Researcher: The target is a bacterial site-specific DNA-methyltransferase (adenine-specific), possibly one domain of it, and the binder is an 89-residue minibinder.
Target sequence: MDIDYKLDEPWAILSAIEQSIKQKIESVGTPLKDWDIRINYGIKTGLNEAFIISKEKRDELVKADPKSDEIIRPILRGKDIKRYEYDFQNIYLINTHNGYVDENGNAVSPINIDDYPAVKEWLDSEEWNKNPKKGNSFKRLSERTDQGVTPYNLRSLAYMDDFLKRKIVFSRISGTEPKFSLDTENHFTNDTGYIISGEHLDYLLDMLVSDIIWFAFKTYYMGGGIDKEFKVNNLLNLPVPLPSTDAIKLTDEEMKFIAENIE
Starting binder sequence: LRNLSPEEQREKEANIKEHEIIDEAYDVLMKFLEENGIDDLDDEEKASLVLSFLLAFKDYALAQGVDITDVSVDEAMEMFVEFLEEYFA

Structure prediction before any mutation:
């Protein structure tokens, strides 16, 4: 049995090149948890059929009462998010938020549904208040756990204001490609769509979708099986070079190895 | 890279801790569902269900005066398992 002397085997050579790539990335990169960013999941409604509406329903509510437009917002699902893009499906969130503290430290009061009579009539419809359906309609509107000060209100979120800013949106269910994109149009996301808020977002997006960083994430940090979604905490541990640092310098062989193994 | 205020640092640490809890709760719930014969969920359904149970658990704990981010992840997961066992009892 040779314990330490099998370095010339094909299996050992692949391990050596992988270690070299890892060491170079780690020597230059800063873990995302140390960046000036925040990562958060999106809106959990507790009853998507009532709170996530089609464009047609949105237009109907706005026609019935123009104030409805103040609280109806475009929304992305995790599966709508792709590499550098998203496929907006013309679906909208009724954002009857439960209040929050804005970026200036000012309290924003919970939505009073009585100020939005068309939306109230929609949420009062018998469809949401009859016997529960299987799945996410398991409970009636008034009986769901994901509510705020009234059954009309969504669950409280401390980071509500972050949806109204430029942000990276991403899906944890990545498969073989990085599903990160930049939202500059103030979309909300549902609970399967994540957001990254903070500094250097354009640069960070380019890094997250780059072959070098995506390879490193899949190979060294993503953690679990080949067909699973990734954990956000594993993303937070990923070392990424800050804009002020030198780029990662890999050999031609290391770059070729990454190209052959990124899929 | 800027220096964070003490308040900003605490918020960052809480955000990181919340993701550690979500990540571990996913593994706990998936094992629990498998053991109870619940196996017909796609990846998005699983992710949404984890958040549903975890948020219900966080509300329950907070109503008892416990913020689960103030205890270790292991302690939070032990409490979460007990919550799930009671819920499915």
């Amino acid at each position: 049995m040779d314990i330490d002397y099998k370095l010339d085997e094909p299996w050992a050579i692949l391990s050596a090149i992988e270690q070299s790539i890892k060491q170079k990335i780690e020597s230059v990169g800063t873990p995302l948890k140390d960046w000036d960013i925040r990562i958060n999941y999106g809106i959990k409604t507790g009853l998507n059929e009532a709170f996530i509406i089609s464009k047609e329903k949105r237009d109907e509510l706005v026609k019935a009462d123009p104030k409805s437009d103040e609280i109806i917002r475009p929304i992305l699902r995790g599966k709508d998010i792709k590499r550098y893009e998203y496929d907006f499906q013309n679906i909208y969130l009724i954002n009857t938020h439960n209040g929050y503290v804005d970026e200036n430290g000012n309290a924003v009061s919970p939505i009073n549904i009585d100020d939005y009579p068309a939306v109230k009539e929609w949420l009062d419809s018998e469809e949401w208040n009859k016997n529960p359906k299987k799945g996410n309609s398991f409970k009636r509107l008034s009986e769901r756990t994901d509510q705020g000060v009234t059954p009309y209100n969504l669950r409280s979120l401390a980071y509500m204001d972050d949806f109204l800013k430029r942000k990276i949106v991403f899906s944890r269910i990545s498969g073989t490609e990085p599903k990160f994109s930049l939202d500059t149009e103030n979309h909300f996301t549902n609970d399967t769509g994540y957001i990254i808020s903070g500094e250097h977002l354009d640069y960070l997006l380019d890094m997250l979708v780059s072959d070098i960083i995506w390879f490193a994430f899949k190979t060294y940090y993503m953690g679990g099986g080949i067909d699973k979604e990734f954990k956000v905490n594993n993303l937070l541990n990923l070392p990424v070079p800050l804009p002020s640092t030198d780029a990662i310098k890999l050999t031609d062989e290391e770059m070729k190895f990454i190209a052959e193994n990124i899929e | 890279l800027r220096n964070l205020s003490p308040e900003e640092q605490r918020e960052k640490e809480a955000n990181i801790k919340e993701h550690e809890i979500i990540d571990e709760a996913y593994d706990v719930l998936m094992k629990f569902l498998e053991e109870n014969g619940i196996d017909d969920l796609d990846d998005e359904e699983k992710a949404s269900l984890v958040l549903s149970f975890l948020l219900a658990f966080k509300d329950y704990a907070l109503a008892q005066g416990v913020d689960i981010t103030d205890v270790s992840v292991d302690e939070a997961m032990e409490m979460f398992v007990e919550f799930l066992e009671e819920y499915f009892a």
Where on the target does the binder sit?

Modeller: It lays two helices and a loop across one face. On the target, that face includes the strand residues Ile37 to Tyr41, helix residues Lys33, Asp34 and Val232 to Leu236, and loops carrying Lys44, Arg155, Arg172, Asp191 and Lys231. From the binder's first helix, Asn15 and His19 hydrogen-bond to the backbone of target Ile39, and Asp27 forms a salt bridge with target Lys231. At the binder's ends, Arg2 pairs with target Asp36 and Asp59 with target Arg155. All of this is computed, not measured: structures come from a prediction model, and so do the verdicts on each variant, which reflect how it scores the interface.

Researcher: The first variant carries two substitutions, M30Y and L55M. Binder Met30, on the first helix, has no steady contact; Leu55, on the second, packs against target Lys44 and Arg155. What happens?

Modeller: The pair is favored by the calculation and becomes the working design. Tyr30 now packs on target Ile226 and Glu229 and hydrogen-bonds to Glu229, while Met55 keeps its old contacts and adds target Tyr41. A tyrosine probably suits this spot because it offers both a ring and a hydroxyl. The substitutions arrive together, so neither can be credited alone.

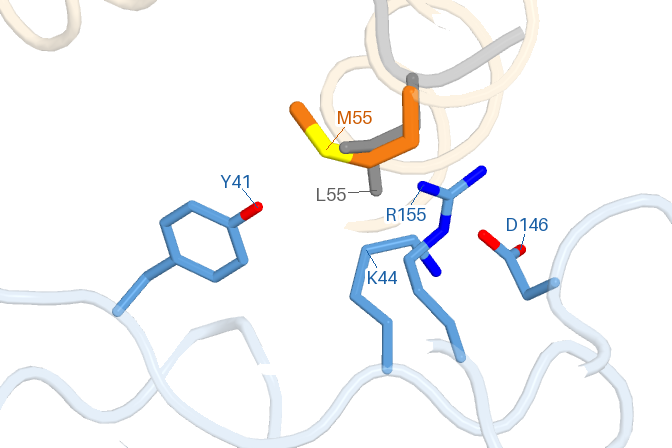
L55M beside target Tyr41, Lys44, Asp146 and Arg155, with the old side chain in gray, the new one in orange and the target in blue. Only one of the repeated predictions is pictured each time, with dashes for its possible hydrogen bonds; the text counts only contacts that most of the models share.

Researcher: Next is N15D. Binder Asn15 hydrogen-bonds to target Asn40 and to the backbone of Ile39. Does an acid of similar size serve as well?

Modeller: It is strongly disfavored by the calculation, so the working design stands. The model no longer places the binder with confidence, and no new contacts can be trusted. Aspartate is close to asparagine in size but swaps a neutral amide for a negative charge, which likely spoils the hydrogen bonding here.

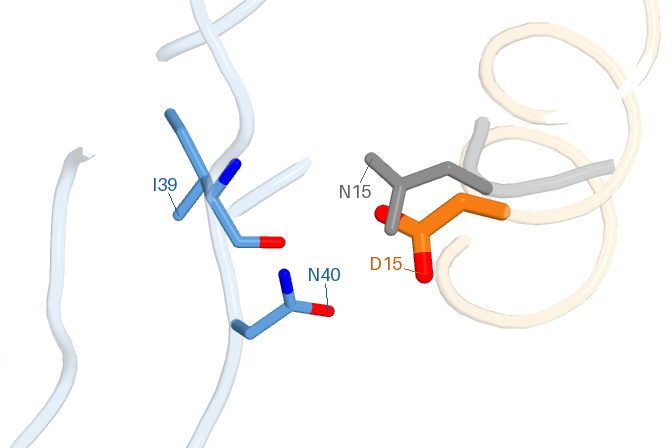
N15D laid onto the earlier pose, near target Ile39 and Asn40.

Researcher: Now D23W, still on the first helix. Binder Asp23 packs on target Lys231 and hydrogen-bonds to the backbone of Val232 and Asn233. Could a large ring take over?

Modeller: This variant is strongly disfavored by the calculation and is dropped; its predicted placement is unreliable. Tryptophan removes a negative charge beside a lysine and adds much bulk, and either change could account for the loss.

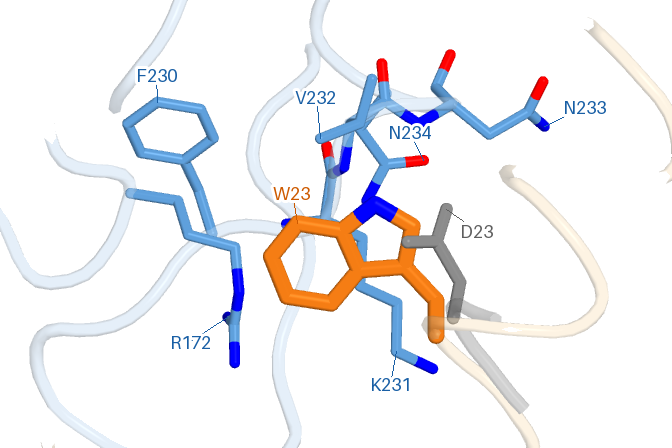
D23W laid onto the earlier pose, near target Arg172, Phe230, Lys231, Val232, Asn233 and Asn234.

Researcher: What about E18Y? Binder Glu18 makes only marginal contact with target Tyr41, so there seems to be little to lose.

Modeller: Even so, the calculation strongly disfavors it, and the working design is unchanged. Again the model has no firm placement for the variant. The sparse contact beforehand doesn't explain so large a drop; perhaps the bulkier aromatic is poorly accommodated.

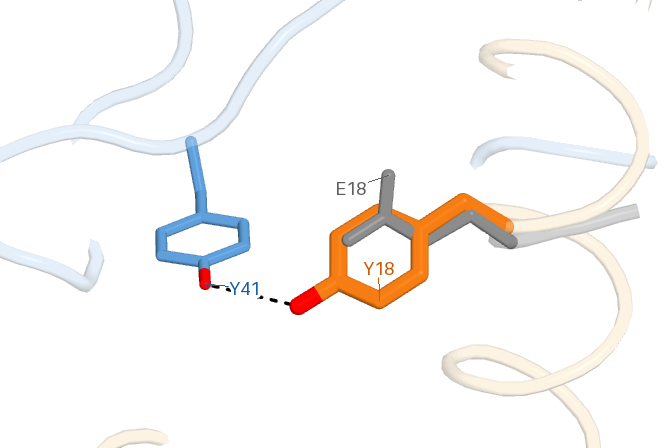
E18Y near target Tyr41.

Researcher: On the second helix, consider A47F. Binder Ala47 lightly grazes target Arg172, Ile173 and Thr192. Would a ring fill more space?

Modeller: It does reach more, yet the substitution is disfavored by the calculation and not kept. Phe47 packs on target Arg172, Asp191 and Tyr194. Meanwhile, binder Tyr26 gives up hydrogen bonds to target Arg172 and Tyr194 and takes one to Glu229 instead. The position probably prefers a small side chain, since the larger one comes with rearrangement nearby.

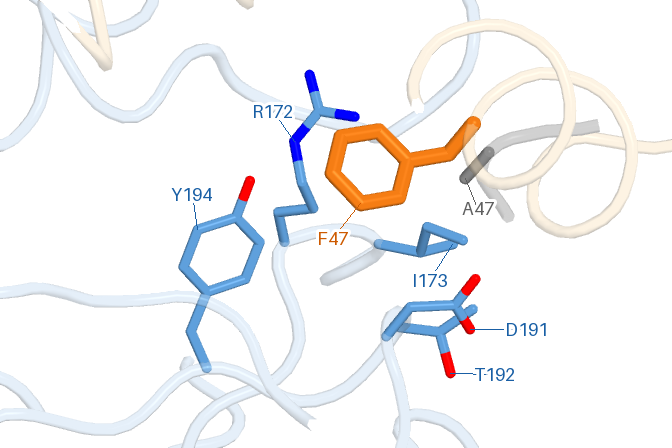
A47F near target Arg172, Ile173, Asp191, Thr192 and Tyr194.

Researcher: Y30K returns to position 30. Target Asp227 and Glu229 are both acidic there, so does a positive charge improve on the tyrosine?

Modeller: No, it is disfavored by the calculation, and Tyr30 stays. Lys30 does form salt bridges with both acids, but the packing on target Ile226 and Glu229 goes, as does a hydrogen bond between binder Tyr26 and target Tyr194. Charge pairing alone apparently doesn't replace the tyrosine's mix of ring packing and hydrogen bonding.

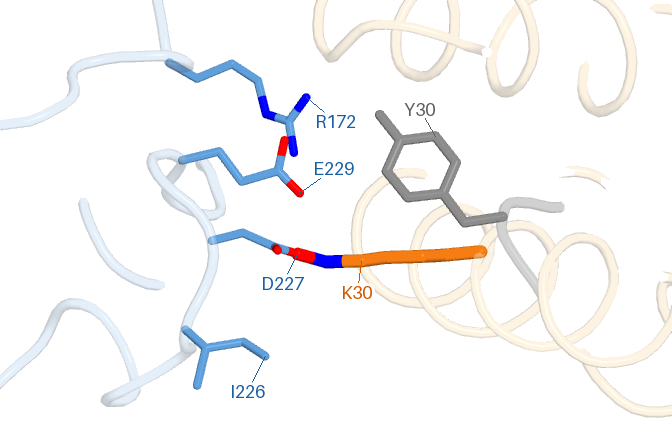
Y30K near target Arg172, Ile226, Asp227 and Glu229.

Researcher: The next variant joins R2F and D23E. The first removes the partner of target Asp36; the second keeps the acid at position 23 but lengthens it.

Modeller: Together they are strongly disfavored by the calculation, and the working design is retained. Neither new side chain has a dependable position. Losing the positive charge opposite Asp36 is a plausible cause, but the longer acid may contribute too, and this variant can't separate them.

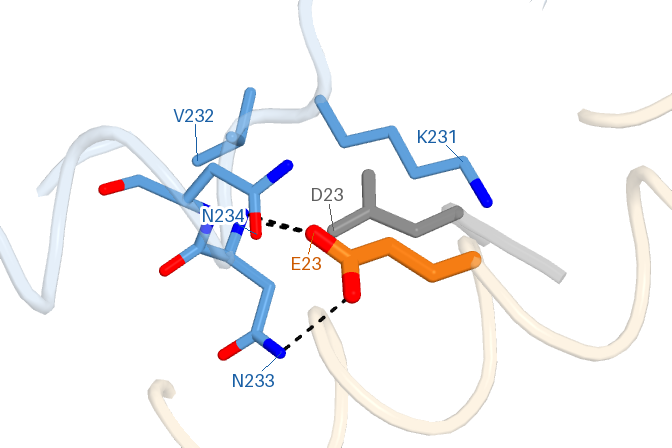
D23E near target Lys231, Val232, Asn233 and Asn234.

Researcher: Another pair: R2G with A89M. Glycine strips position 2 of its side chain, while binder Ala89, at the far end of the chain, touches nothing steadily.

Modeller: The calculation strongly disfavors this pair as well, so it goes no further. Gly2 has no steady contact, and the salt bridge to target Asp36 is gone, although the backbone of binder Leu1 now hydrogen-bonds to Asp36. Binder Glu44 also loses its contacts with target Lys79 and Ile173. Met89 remains contact-free, so the missing charge at position 2 is the likelier cause, though not an isolated one.

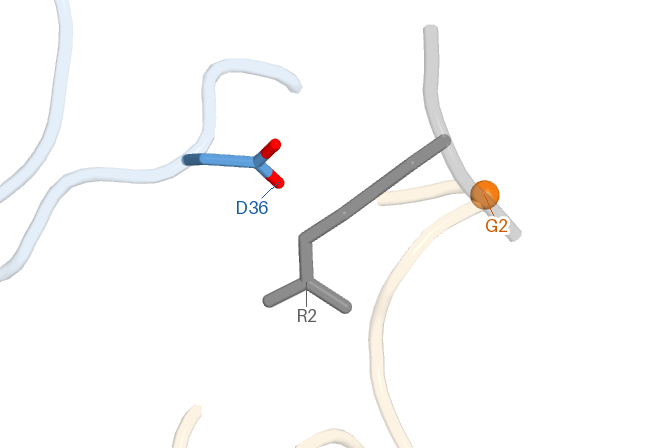
R2G near target Asp36.

Researcher: E45D shortens an acid on the second helix that has no steady target contact. Does it register at all?

Modeller: It is favored by the calculation and joins the working design. Asp45 has no steady contact either, and nothing else at the interface changes notably, so the contacts leave this gain unexplained.

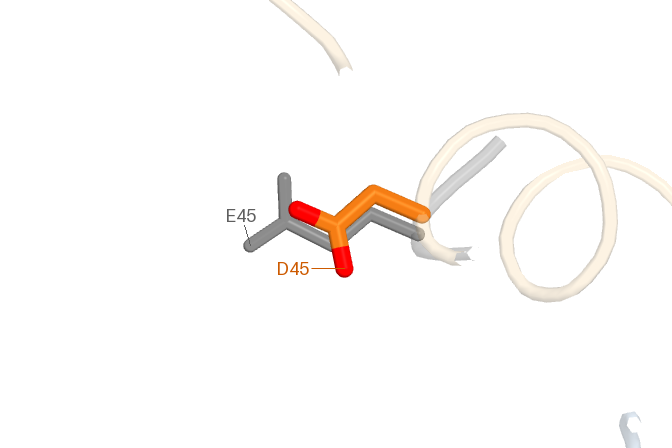
E45D, with no target residue close enough to be drawn.

Researcher: Then S48E. Binder Ser48 hydrogen-bonds to target Asp191. Would a longer, charged side chain hold on better?

Modeller: The substitution is disfavored by the calculation, and Ser48 remains. Glu48 packs on target Asp191 and Thr192 but sets one negative charge near another. Binder Glu24 gains a salt bridge with target Lys231, while binder Leu51 loses its packing on target Tyr41. Repulsion from Asp191 is the simplest likely reason.

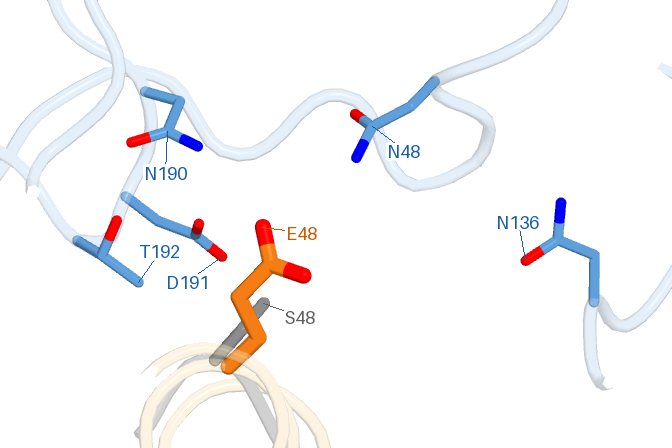
S48E near target Asn48, Asn136, Asn190, Asp191 and Thr192.

Researcher: Y26W trades one aromatic for another. Binder Tyr26 packs on target Arg172 and hydrogen-bonds to Arg172 and Tyr194.

Modeller: This one is strongly disfavored by the calculation and is set aside. Trp26 packs on target Glu229 instead, and all the listed contacts with Arg172 and Tyr194 disappear. Tryptophan is larger and lacks tyrosine's hydroxyl, so it probably can't fill the same role.

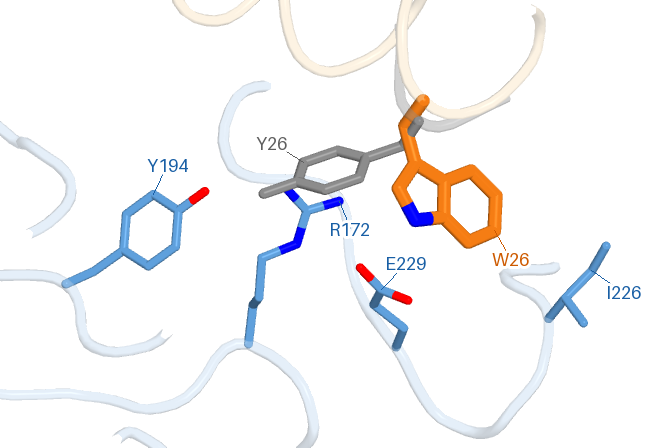
Y26W near target Arg172, Tyr194, Ile226 and Glu229.

Researcher: T69I lies in a binder loop, away from any steady target contact. What does a greasier residue do there?

Modeller: It is favored by the calculation and enters the working design. Ile69 itself touches nothing on the target, but contacts shift elsewhere. Binder Glu18 gains a hydrogen bond to target Tyr41, His19 packs on Tyr194, and Glu24 forms a salt bridge with Lys231. Against that, Tyr26 loses its hydrogen bonds to Arg172 and Tyr194 while still packing on Arg172. How a distant loop residue would cause this isn't clear from the contacts.

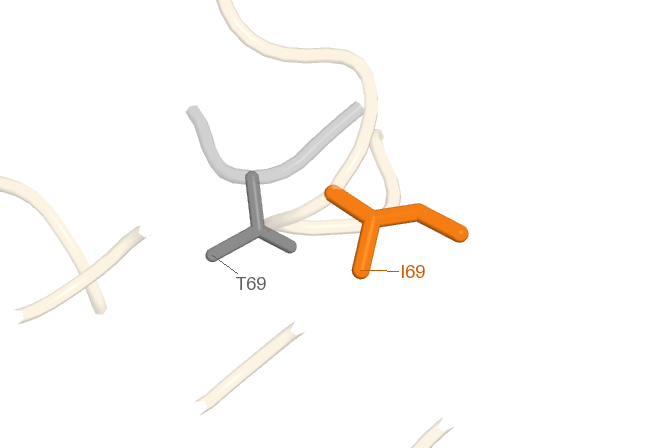
T69I, with no target residue close enough to be drawn.

Researcher: With L1F, does a ring at the start of the binder help? Leu1 packs on target Asp34, Trp35 and Leu242.

Modeller: The calculation is neutral, so Leu1 is kept. Phe1 still packs on Asp34 and Leu242 but not on Trp35, and the backbone of binder Met55 gains a hydrogen bond to target Arg155. Both side chains are hydrophobic, which may be why they score alike.

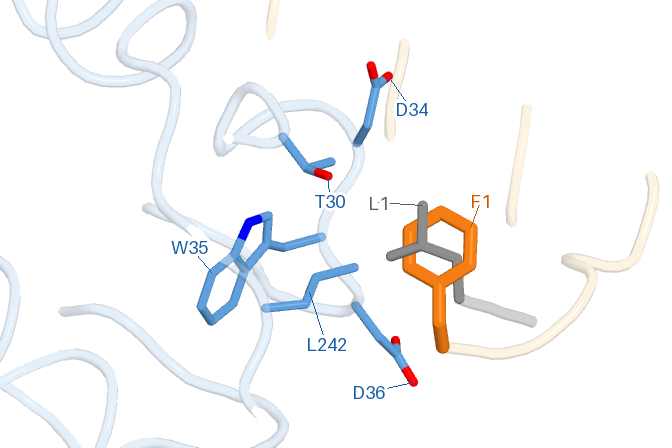
L1F near target Thr30, Asp34, Trp35, Asp36 and Leu242.

Researcher: E20T replaces an acid that only brushes target Asn233.

Modeller: It is neither favored nor disfavored by the calculation, and the working design keeps Glu20. Thr20 does hydrogen-bond to Asn233, but that single contact apparently adds little.

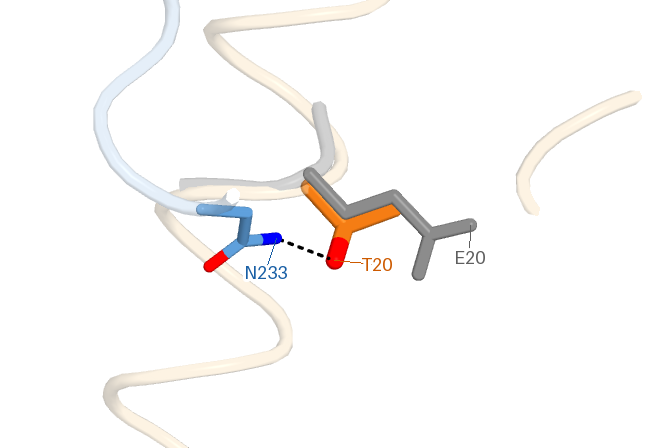
E20T near target Asn233.

Researcher: Now E18F and A47R together. Binder Glu18 currently hydrogen-bonds to target Tyr41, and Ala47 packs on Asp191 and Thr192.

Modeller: The pair is strongly disfavored by the calculation and is not adopted; the model can't settle on a placement. Phe18 can't make a side-chain hydrogen bond to Tyr41, and Arg47 is far bulkier than alanine. Either could be to blame.

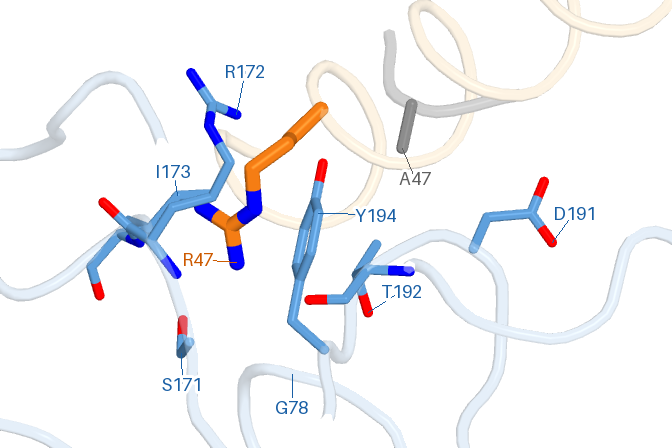
A47R laid onto the earlier pose, near target Gly78, Ser171, Arg172, Ile173, Asp191, Thr192 and Tyr194.

Researcher: D43E lengthens a second-helix acid that packs on target Ile173. Any effect?

Modeller: The calculation calls it even, and Asp43 stays. Glu43 packs on Ile173 too, and with charge and contact both preserved, a level result makes sense.

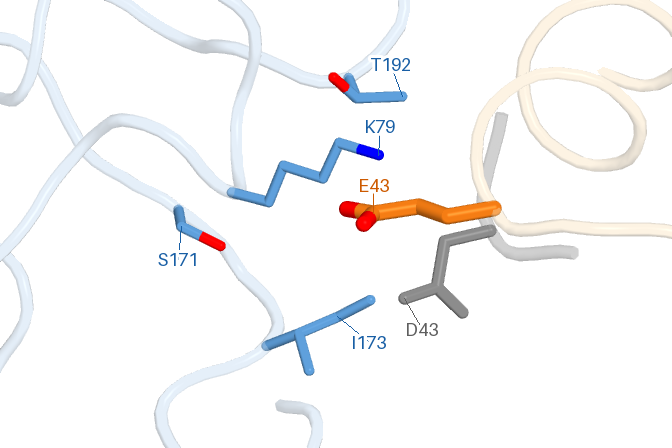
D43E near target Lys79, Ser171, Ile173 and Thr192.

Researcher: Which design comes out on top, then?

Modeller: The one carrying M30Y, L55M, E45D and T69I, which the calculation strongly favors over the starting design.
Best design: LRNLSPEEQREKEANIKEHEIIDEAYDVLYKFLEENGIDDLDDEDKASLVLSFLMAFKDYALAQGVDIIDVSVDEAMEMFVEFLEEYFA

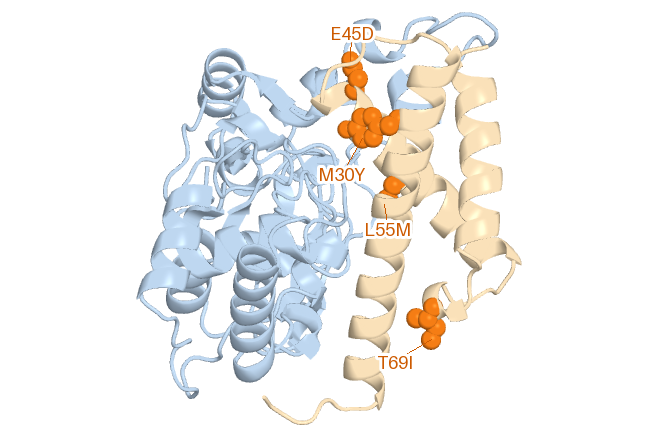
The whole complex, target in pale blue and binder in pale orange, with the substituted side chains as orange spheres.

Researcher: What does this target want from a binder?

Modeller: The predictions favor a polar first helix: neutral Asn15 for target Ile39 and Asn40, and a compact acid at 23 beside Lys231. Tryptophan fails there; glutamate is tested only alongside R2F. Position 18 is best left as glutamate, since tyrosine alone fails and phenylalanine fails in a pair. Tyrosine suits 26, where tryptophan loses Arg172, and 30, where lysine does worse.

On the second helix, keep 47 small and 48 small and uncharged, avoiding a negative charge near Asp191. Methionine at 55 works, though it is tested only with Tyr30. Arginine at 2 looks valuable opposite Asp36, but both of its replacements come with a second substitution. Positions 1, 20 and 43 tolerate the changes tried. The gains at 45 and 69 remain unexplained, so they are poor grounds for a general rule.